# Side-chain changes in a nanobody modelled against UPF0250 protein EA417_04415

The surface covered by the nanobody on UPF0250 protein EA417_04415, from Gammaproteobacteria, comprised several β-strands, one side of a helix and a loop near the N-terminus. It mixed hydrophobic patches with basic side chains. All structures and binding effects here came from prediction and are presumably reasonable estimates, but none was measured.

Target sequence: MSDSKMPRIEFPCRYPVKVMGENVDDFPALVLEVGQRHADGLDRDAMSVRASRNGRWVAVTLMIEARSESQLKALHADLQATGRVTLVL

Starting nanobody sequence: QVQLQESGGGLVQPGGSLRLSCAASGRLFNVKGESWFRQAPGKEREFVATAIRIGGLLFYADSVQGRFTVSRDNAKNTVYLQMNSLKPEDTAVYYCAIAIERDGDDLEVYWGQGTQVTVSS

Predicted starting complex, target first:
């Protein structure tokens, strides 16, 4: 299937921030806490968690209302700064 | 299923430029983004830049902001890292990674083997 890509984002929009890190007890809670500093109304209902098939990694998706590109950049930077994140999309 | 090959590394003087390439092949359905990381001897791997497919968003580490630029050639399945105003602290092995979503929600990350960049006089 070919990629479908939006060449730009119109804000506000619902944006799925995907965060991958090691599968340790507090990783999803850490990701949610960081997300809450950058997006209003973010709770557990907006978070989904999936372990990798071998259980070593966890992918956390936060569905946020993204209000600006600068908000997303600040969130991305704070997630990377935890030192616990393998990849943020 | 996916292979990544970095190239373009080398030895360059401070202030110089290099362009790294990351060519991807294999099952490239539903790519979500591409990232560059680097690792210097004795240090942990460090985030450099990410290009996200949704919205075309670009993110850079503070240490490279304004000096490095990510771009993509979709026809060639290749992502580039243009590195300008290079400093000795940019010396590292540079790795590219791509994230692919399989089966709706199974995120897979593939890494290249790395390419050495050395900035020294």
């Amino acid at each position: 299937m070919s990629d479908s890509k939006m060449p730009r984002i119109e804000f506000p929009c619902r944006y799925p921030v995907k965060v991958m890190g090691e599968n340790v007890d507090d990783f999803p809670a850490l990701v949610l806490e960081v997300g809450q500093r950058h997006a209003d109304g973010l709770d557990r209902d907006a978070m989904s968690v999936r372990a990798s098939r071998n259980g070593r990694w966890v992918a956390v998706t936060l569905m946020i209302e993204a209000r600006s590109e600068s908000q997303l950049k600040a969130l991305h930077a704070d997630l990377q700064a935890t030192g616990r994140v393998t990849l943020v999309l | 299923q996916v292979q990544l090959q970095e190239s373009g590394g080398g030895l360059v003087q401070p202030g110089g430029s290099l362009r790294l390439s990351c060519a991807a092949s294999g099952r490239l359905f539903n790519v979500k983004g591409e990232s560059w990381f680097r690792q210097a001897p004795g240090k942990e791997r460090e985030f450099v830049a990410t290009a996200i497919r949704i919205g075309g968003l670009l993110f850079y580490a503070d240490s490279v902001q304004g000096r490095f630029t990510v771009s993509r050639d979709n026809a060639k399945n290749t992502v580039y890292l243009q590195m300008n105003s290079l400093k000795p602290e940019d010396t590292a092995v540079y790795y590219c990674a791509i994230a692919i979503e399989r089966d709706g929600d199974d995120l897979e990350v593939y890494w290249g083997q790395g390419t050495q960049v050395t900035v020294s006089s």

Residues are numbered sequentially along each chain, without an antibody numbering scheme. In the starting model, the binder's framework Phe47 and CDR2 Phe59 lay against the target helix, while CDR3 brought acidic residues to target Lys18, Arg50 and Arg53. Each variant carried two changes to the binder and was compared with the best design so far, called the reference.

## 1. Ile54→Lys and Asp106→Tyr

Swapped into the starting design, Ile54→Lys and Asp106→Tyr left predicted binding about the same. In CDR3, Tyr106 gave up the aspartate's salt bridge to target Arg53, instead packing on Arg50, Ser52 and Arg53 and hydrogen-bonding to the Arg53 backbone. In CDR2, Lys54 remained as peripheral as the isoleucine. Gains and losses may have cancelled.

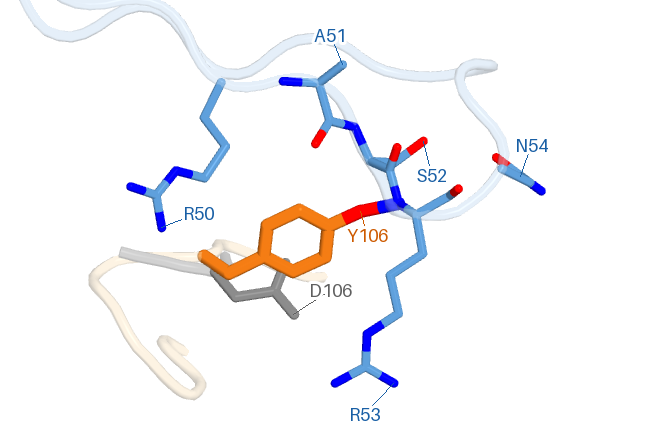
Asp106→Tyr near target Arg50, Ser52 and Arg53, with the old side chain gray, the new one orange and target residues blue. Throughout, dashed lines are the polar contacts of just the one model drawn; the description keeps to bonds found in a majority of the models.

## 2. Asp105→Gln and Asp106→Val

For Asp105→Gln with Asp106→Val, the model expected binding to hold. These CDR3 changes removed the salt bridges to target Arg50 and Arg53, leaving Gln105 grazing Arg50 and Val106 without a stable partner. The bridges apparently contributed little, as is common for ion pairs exposed to water.

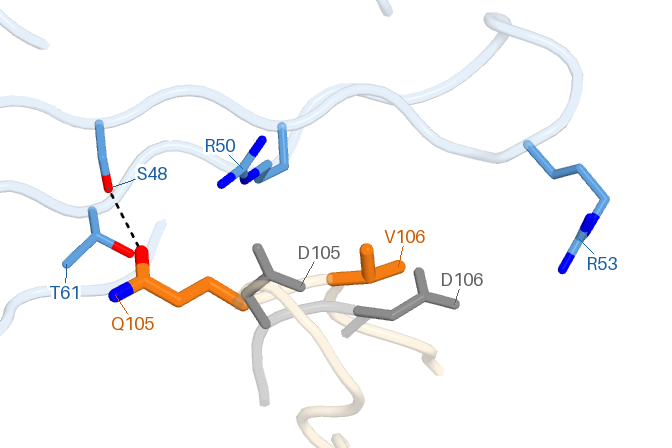
Asp105→Gln and Asp106→Val near target Ser48, Arg50 and Arg53.

## 3. Lys32→Thr and Arg53→Tyr

With Lys32→Thr and Arg53→Tyr, the binder was predicted to bind much like the reference. Thr32 in CDR1 skimmed target Leu89, as the lysine had, and the previously unengaged CDR2 position 53 now brushed target Met6. The pose shifted, trading the packing of binder Ala99 and Leu107 on target Leu89 for a hydrogen bond from the binder's Gly104 backbone to target Arg50.

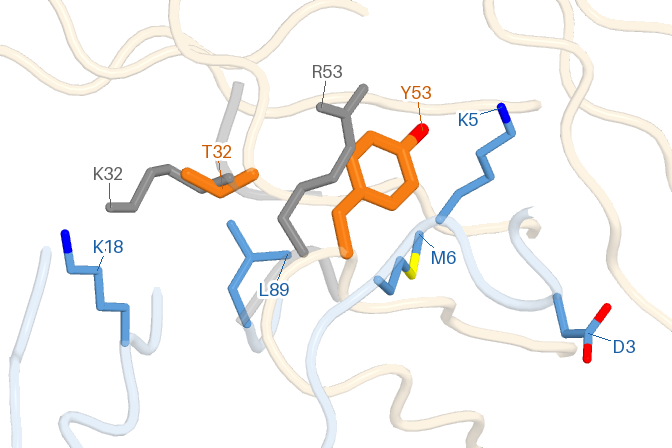
Arg53→Tyr and Lys32→Thr near target Met6, Lys18 and Leu89.

## 4. Leu57→Val and Ala99→Pro

The predicted effect of Leu57→Val and Ala99→Pro on affinity was detrimental. Leu57 in CDR2 had spanned target Ile9, Tyr15 and Glu69, whereas the shorter valine reached only Ile9. Pro99 in CDR3 added packing on target Leu87, but binder Leu107 left target Leu89. Reduced hydrophobic coverage at position 57 was a plausible cause.

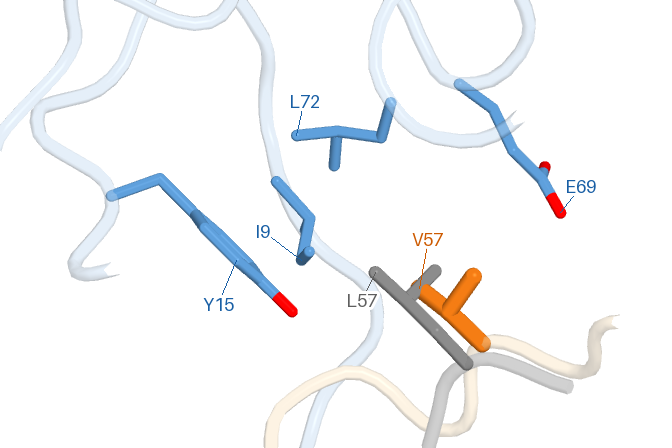
Leu57→Val near target Ile9, Tyr15, Glu69 and Leu72.

## 5. Gly55→Pro and Leu57→Gly

Placed in the reference, Gly55→Pro and Leu57→Gly severely impaired predicted binding. The complex could not be modelled reliably, so the new contacts were unknown. Gly55 had lain lightly along target residues 6–9. Proline may have distorted this part of CDR2, while glycine removed the leucine's packing surface.

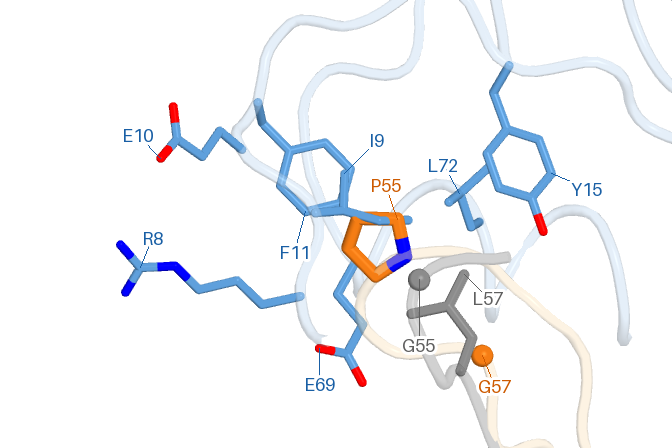
Gly55→Pro and Leu57→Gly, overlaid on the reference pose, near target Ile9, Tyr15 and Glu69.

## 6. Thr50→Arg and Leu58→Pro

For Thr50→Arg with Leu58→Pro, binding was expected to fall steeply, and no dependable pose emerged. These CDR2 positions had made only glancing contacts, Thr50 with target His76 and Val88, and Leu58 with target Lys73. Arginine may have crowded the interface, or proline may have disrupted the binder's strand.

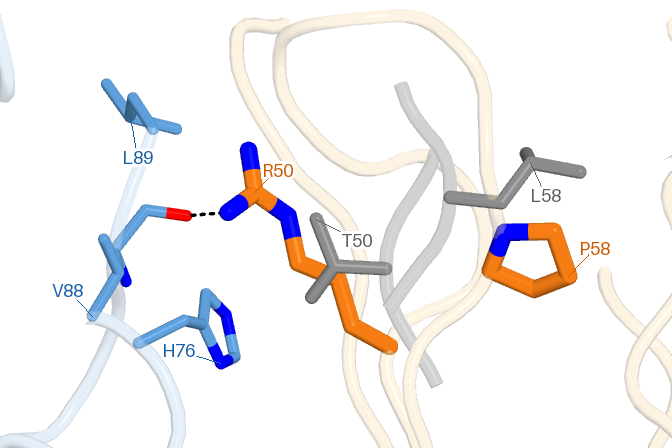
Thr50→Arg and Leu58→Pro near target His76, Val88 and Leu89.

## 7. Gly55→Leu and Leu57→Tyr

The binder carrying Gly55→Leu and Leu57→Tyr was predicted to bind more loosely. In a shifted pose, Leu55 packed on target Tyr15, while Tyr57 kept target Ile9 but exchanged Tyr15 and Glu69 for Met6 and Leu72. The added bulk seemed to displace the binder without improving its fit.

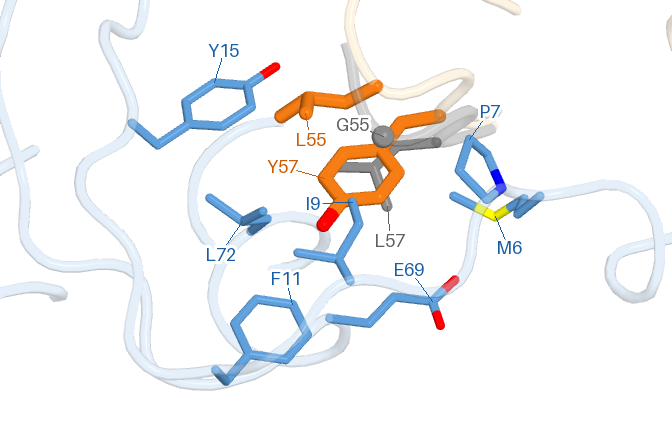
Leu57→Tyr and Gly55→Leu near target Met6, Ile9, Tyr15 and Leu72.

## 8. Gly33→Arg and Gly55→Gln

The computed effect of Gly33→Arg and Gly55→Gln on affinity was strongly detrimental, and the binder's placement became uncertain. Gly33 in CDR1 had just reached target Leu89, and Gly55 had bordered the target's N-terminal loop. Either site may have lacked room for a long side chain or depended on glycine's backbone flexibility.

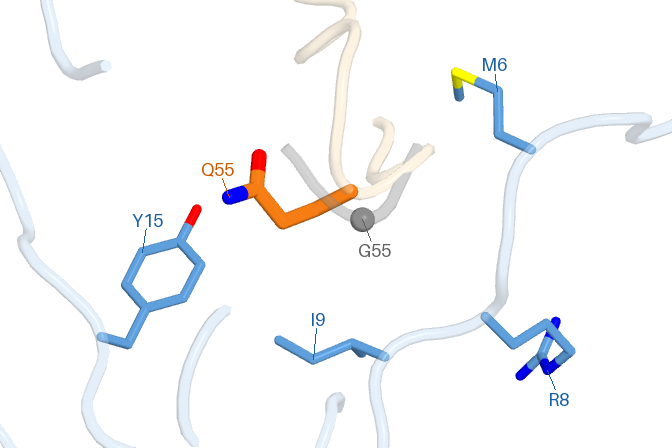
Gly55→Gln near target Met6, Arg8, Ile9 and Tyr15.

## 9. Phe29→Lys and Leu57→Val

Introduced into the reference, Phe29→Lys and Leu57→Val weakened predicted binding. CDR1 position 29 made no lasting target contact in either form, and Val57 retained only a slight touch on target Ile9. The pose moved, bringing binder Leu107 onto target Met20 and binder Trp111 onto target Thr86. The parallel with variant 4 pointed to the shortened side chain at position 57.

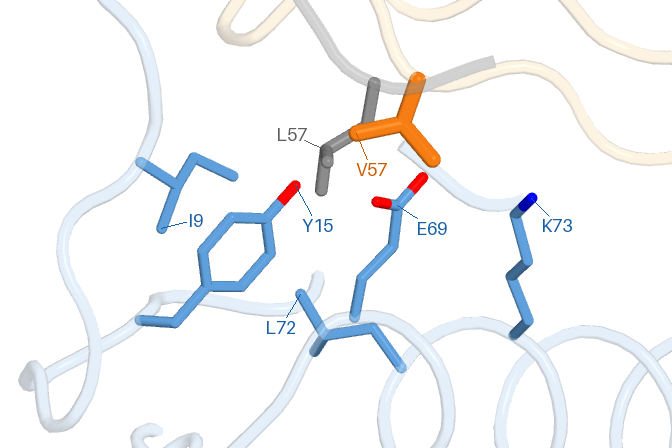
Leu57→Val near target Ile9, Tyr15, Glu69 and Lys73.

## 10. Gly56→Asn and Gly104→Pro

For Gly56→Asn with Gly104→Pro, the model expected binding to rise, and this variant became the reference. Where glycine had only grazed the target, Asn56 in CDR2 packed on target Met6 and hydrogen-bonded to its backbone. CDR3 position 104, previously free, formed a backbone hydrogen bond to target Arg50.

Binder Asp105 stopped packing on Arg50 and gained a salt bridge to target Lys18 and hydrogen bonds to target Ser48 and Thr61. Proline may have stiffened CDR3 in a suitable shape, but neither change was tested alone.

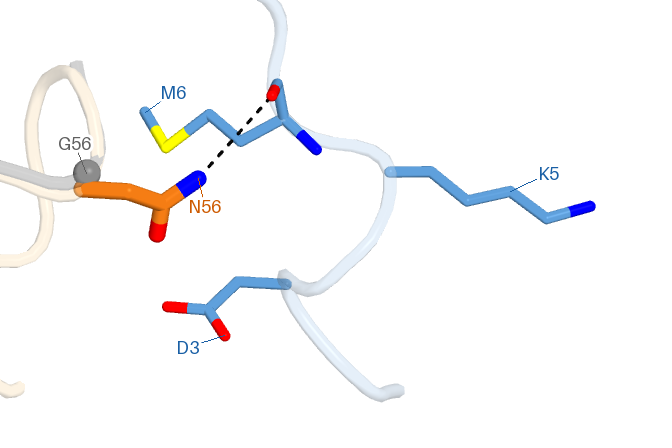
Gly56→Asn near target Asp3, Lys5 and Met6.

## 11. Phe59→Tyr and Asp103→Glu

With Phe59→Tyr and Asp103→Glu, the binder was modelled as binding less tightly than the new reference. Tyr59 covered target Leu72, Lys73 and His76 just as phenylalanine had, and CDR3 position 103 stayed at the fringe of target Arg50. The contacts did not explain the loss.

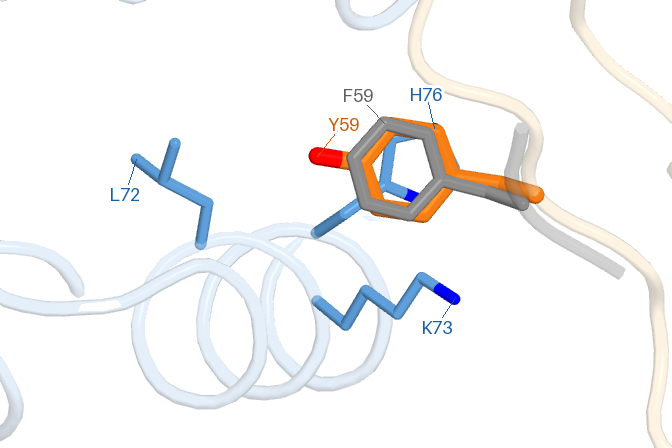
Phe59→Tyr near target Leu72, Lys73 and His76.

## 12. Ile52→Thr and Asp106→Tyr

The predicted effect of Ile52→Thr and Asp106→Tyr on affinity was strongly beneficial, and both were carried into the reference. Asp106, by then salt-bridged to target Arg50, gave way to a ring lying across target Met20, Arg50, Ser52 and Ala59. The smaller Thr52 in CDR2 kept the packing on target Leu89. Binder Ile54 gained a backbone hydrogen bond to target Tyr15 and packing on Pro16 and Lys18, although binder Phe37 left target Leu87 and binder Ala99 left target Leu89.

Tyr106 had brought no net gain in variant 1, where it missed Met20 and Ala59. The difference could reflect the altered CDR3, a closer approach of CDR2 permitted by Thr52, or the absence of Lys54.

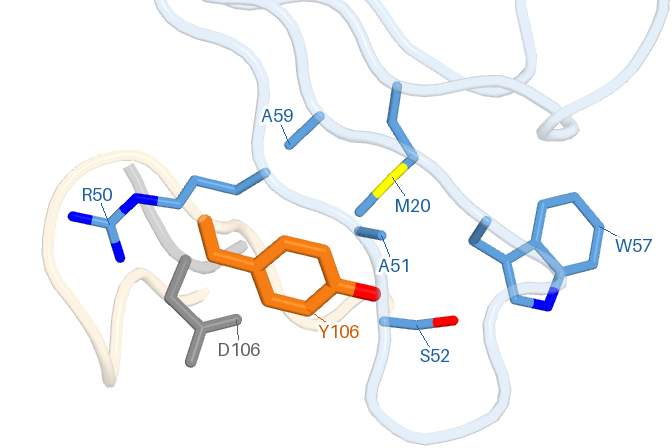
Asp106→Tyr near target Met20, Arg50, Ser52 and Ala59.

## 13. Lys32→Leu and Ile54→Val

Swapped into this reference, Lys32→Leu and Ile54→Val did not appreciably alter predicted binding. Leu32 packed on target Lys18 and Leu89, firmer contacts than the lysine had made. Val54 lost Lys18 but kept its packing on target Tyr15 and Pro16 and its backbone hydrogen bond. A new salt bridge from binder Glu108 to target Arg53 brought no evident net benefit.

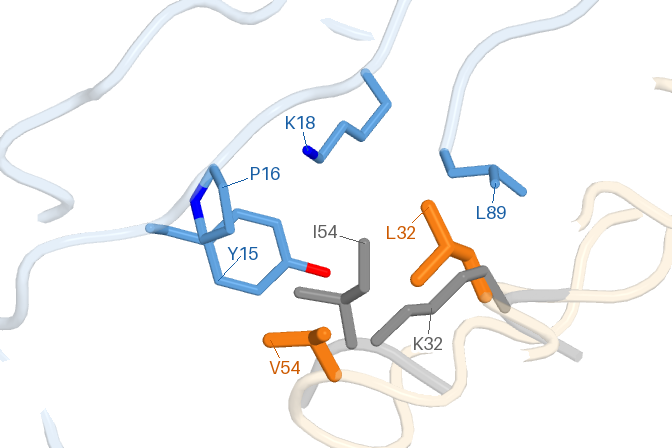
Ile54→Val and Lys32→Leu near target Tyr15, Pro16, Lys18 and Leu89.

## 14. Ile54→Val and Asp105→Gly

For Ile54→Val with Asp105→Gly, binding was expected to stay level. Val54 again held target Tyr15 and Pro16, and binder Thr52 gained a hydrogen bond to Tyr15. Glycine abolished the aspartate's salt bridge to target Lys18 and hydrogen bond to target Ser48, suggesting that these were dispensable or compensated.

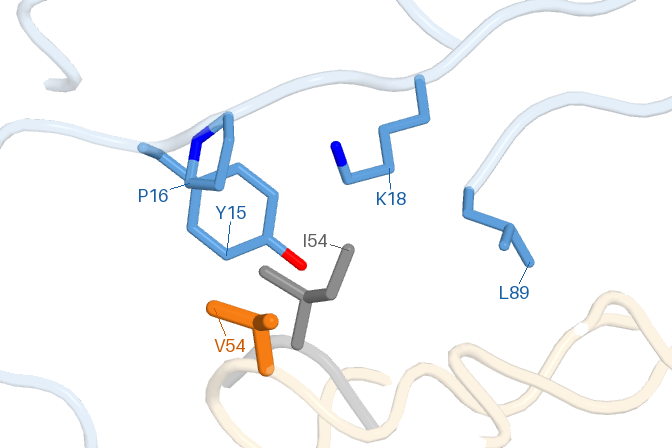
Ile54→Val near target Tyr15, Pro16 and Lys18.

## 15. Thr52→Tyr and Gly55→Glu

The binder bearing Thr52→Tyr and Gly55→Glu was predicted to bind far more loosely, with no credible docked arrangement. Thr52 had sat against target Leu89, and Gly55 close to target Ile9. A ring may not have fitted where isoleucine and threonine had, and glutamate again placed a side chain at position 55.

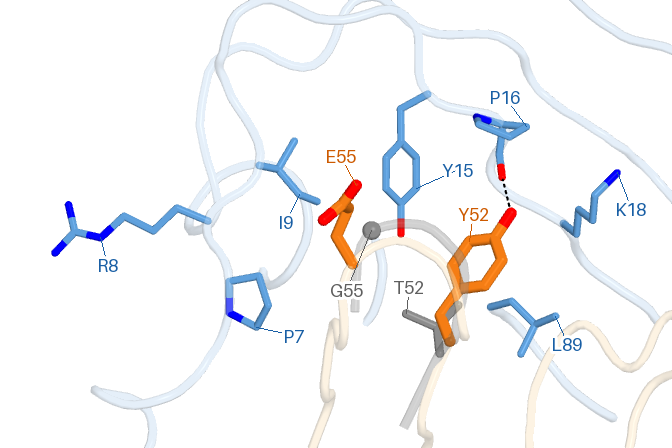
Thr52→Tyr and Gly55→Glu near target Ile9, Tyr15 and Leu89.

## 16. Gly33→Glu and Tyr106→Arg

The modelled effect of Gly33→Glu and Tyr106→Arg on affinity was severely detrimental, and the pose was unresolved. Arginine replaced the ring covering target Met20 and Ala59 and could have been repelled by target Arg50. Glutamate put a charge beside target Leu89, where glycine had sat. Either change could have been responsible.

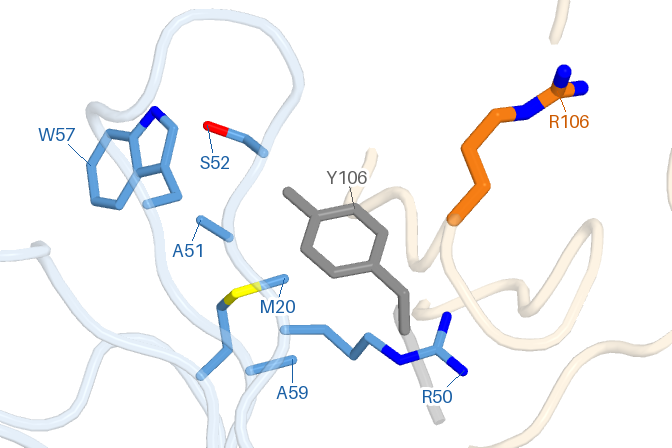
Tyr106→Arg, overlaid on the reference pose, near target Met20, Arg50, Ser52 and Ala59.

## 17. Gly33→Met and Leu57→Phe

Added to the reference, Gly33→Met and Leu57→Phe greatly reduced predicted binding. Both enlarged their own contacts: Met33 packed on target Leu87 and Leu89, and Phe57 added target Ile9, Phe11 and Leu72 to Tyr15 and Glu69. However, binder Ile54, Ala99 and Tyr106 lost packing on target Lys18, Leu87 and Ser52, respectively. The larger side chains may have propped the surfaces apart.

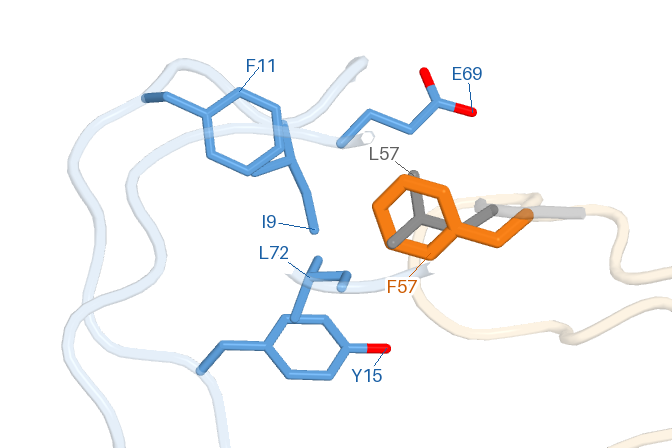
Leu57→Phe near target Ile9, Phe11, Tyr15, Glu69 and Leu72.

## Final design and preferences of the target

Variant 12 was the best overall, combining Ile52→Thr, Gly56→Asn, Gly104→Pro and Asp106→Tyr. Its interface was modelled with confidence, and it was predicted to bind far better than the starting design.

Final nanobody sequence: QVQLQESGGGLVQPGGSLRLSCAASGRLFNVKGESWFRQAPGKEREFVATATRIGNLLFYADSVQGRFTVSRDNAKNTVYLQMNSLKPEDTAVYYCAIAIERDPDYLEVYWGQGTQVTVSS

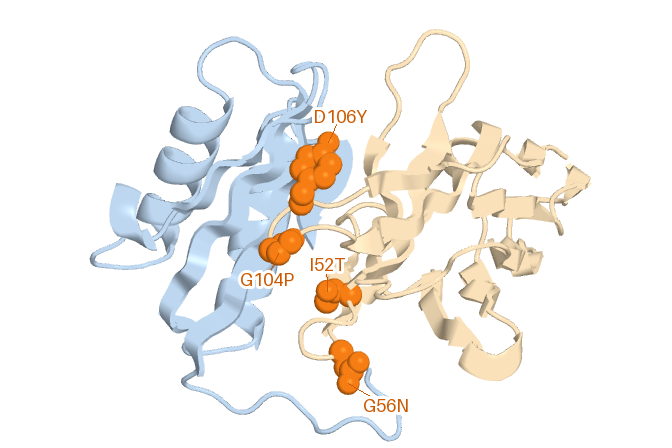
The final complex, with the target pale blue, the binder pale orange and side chains differing from the start as orange spheres.

The predictions favored close packing supported by backbone hydrogen bonds, although the paired changes left individual contributions uncertain. Binder Phe47 and Phe59 supplied aromatic cover for the target helix around His76, and Leu57 offered a medium-sized aliphatic side chain to target Tyr15 and Glu69. On the target strands, the preferred arrangement had a compact Thr52 against Leu89, isoleucine or valine at position 54 against Tyr15 and Pro16, and Tyr106 across Met20, Arg50 and Ala59. Asn56 bonded to the backbone of target Met6, and the Pro104 backbone to target Arg50. Binder Glu101 paired with target Lys18 but was never varied, while the salt bridges from positions 105 and 106 appeared expendable.

The predictions argued against replacing binder Gly33 or Gly55, or making Leu57 either smaller or aromatic, since every such variant fared worse. On thinner evidence, they also disfavored a large ring at position 52, arginine at 50 or 106, proline at 58, and Tyr59 combined with Glu103.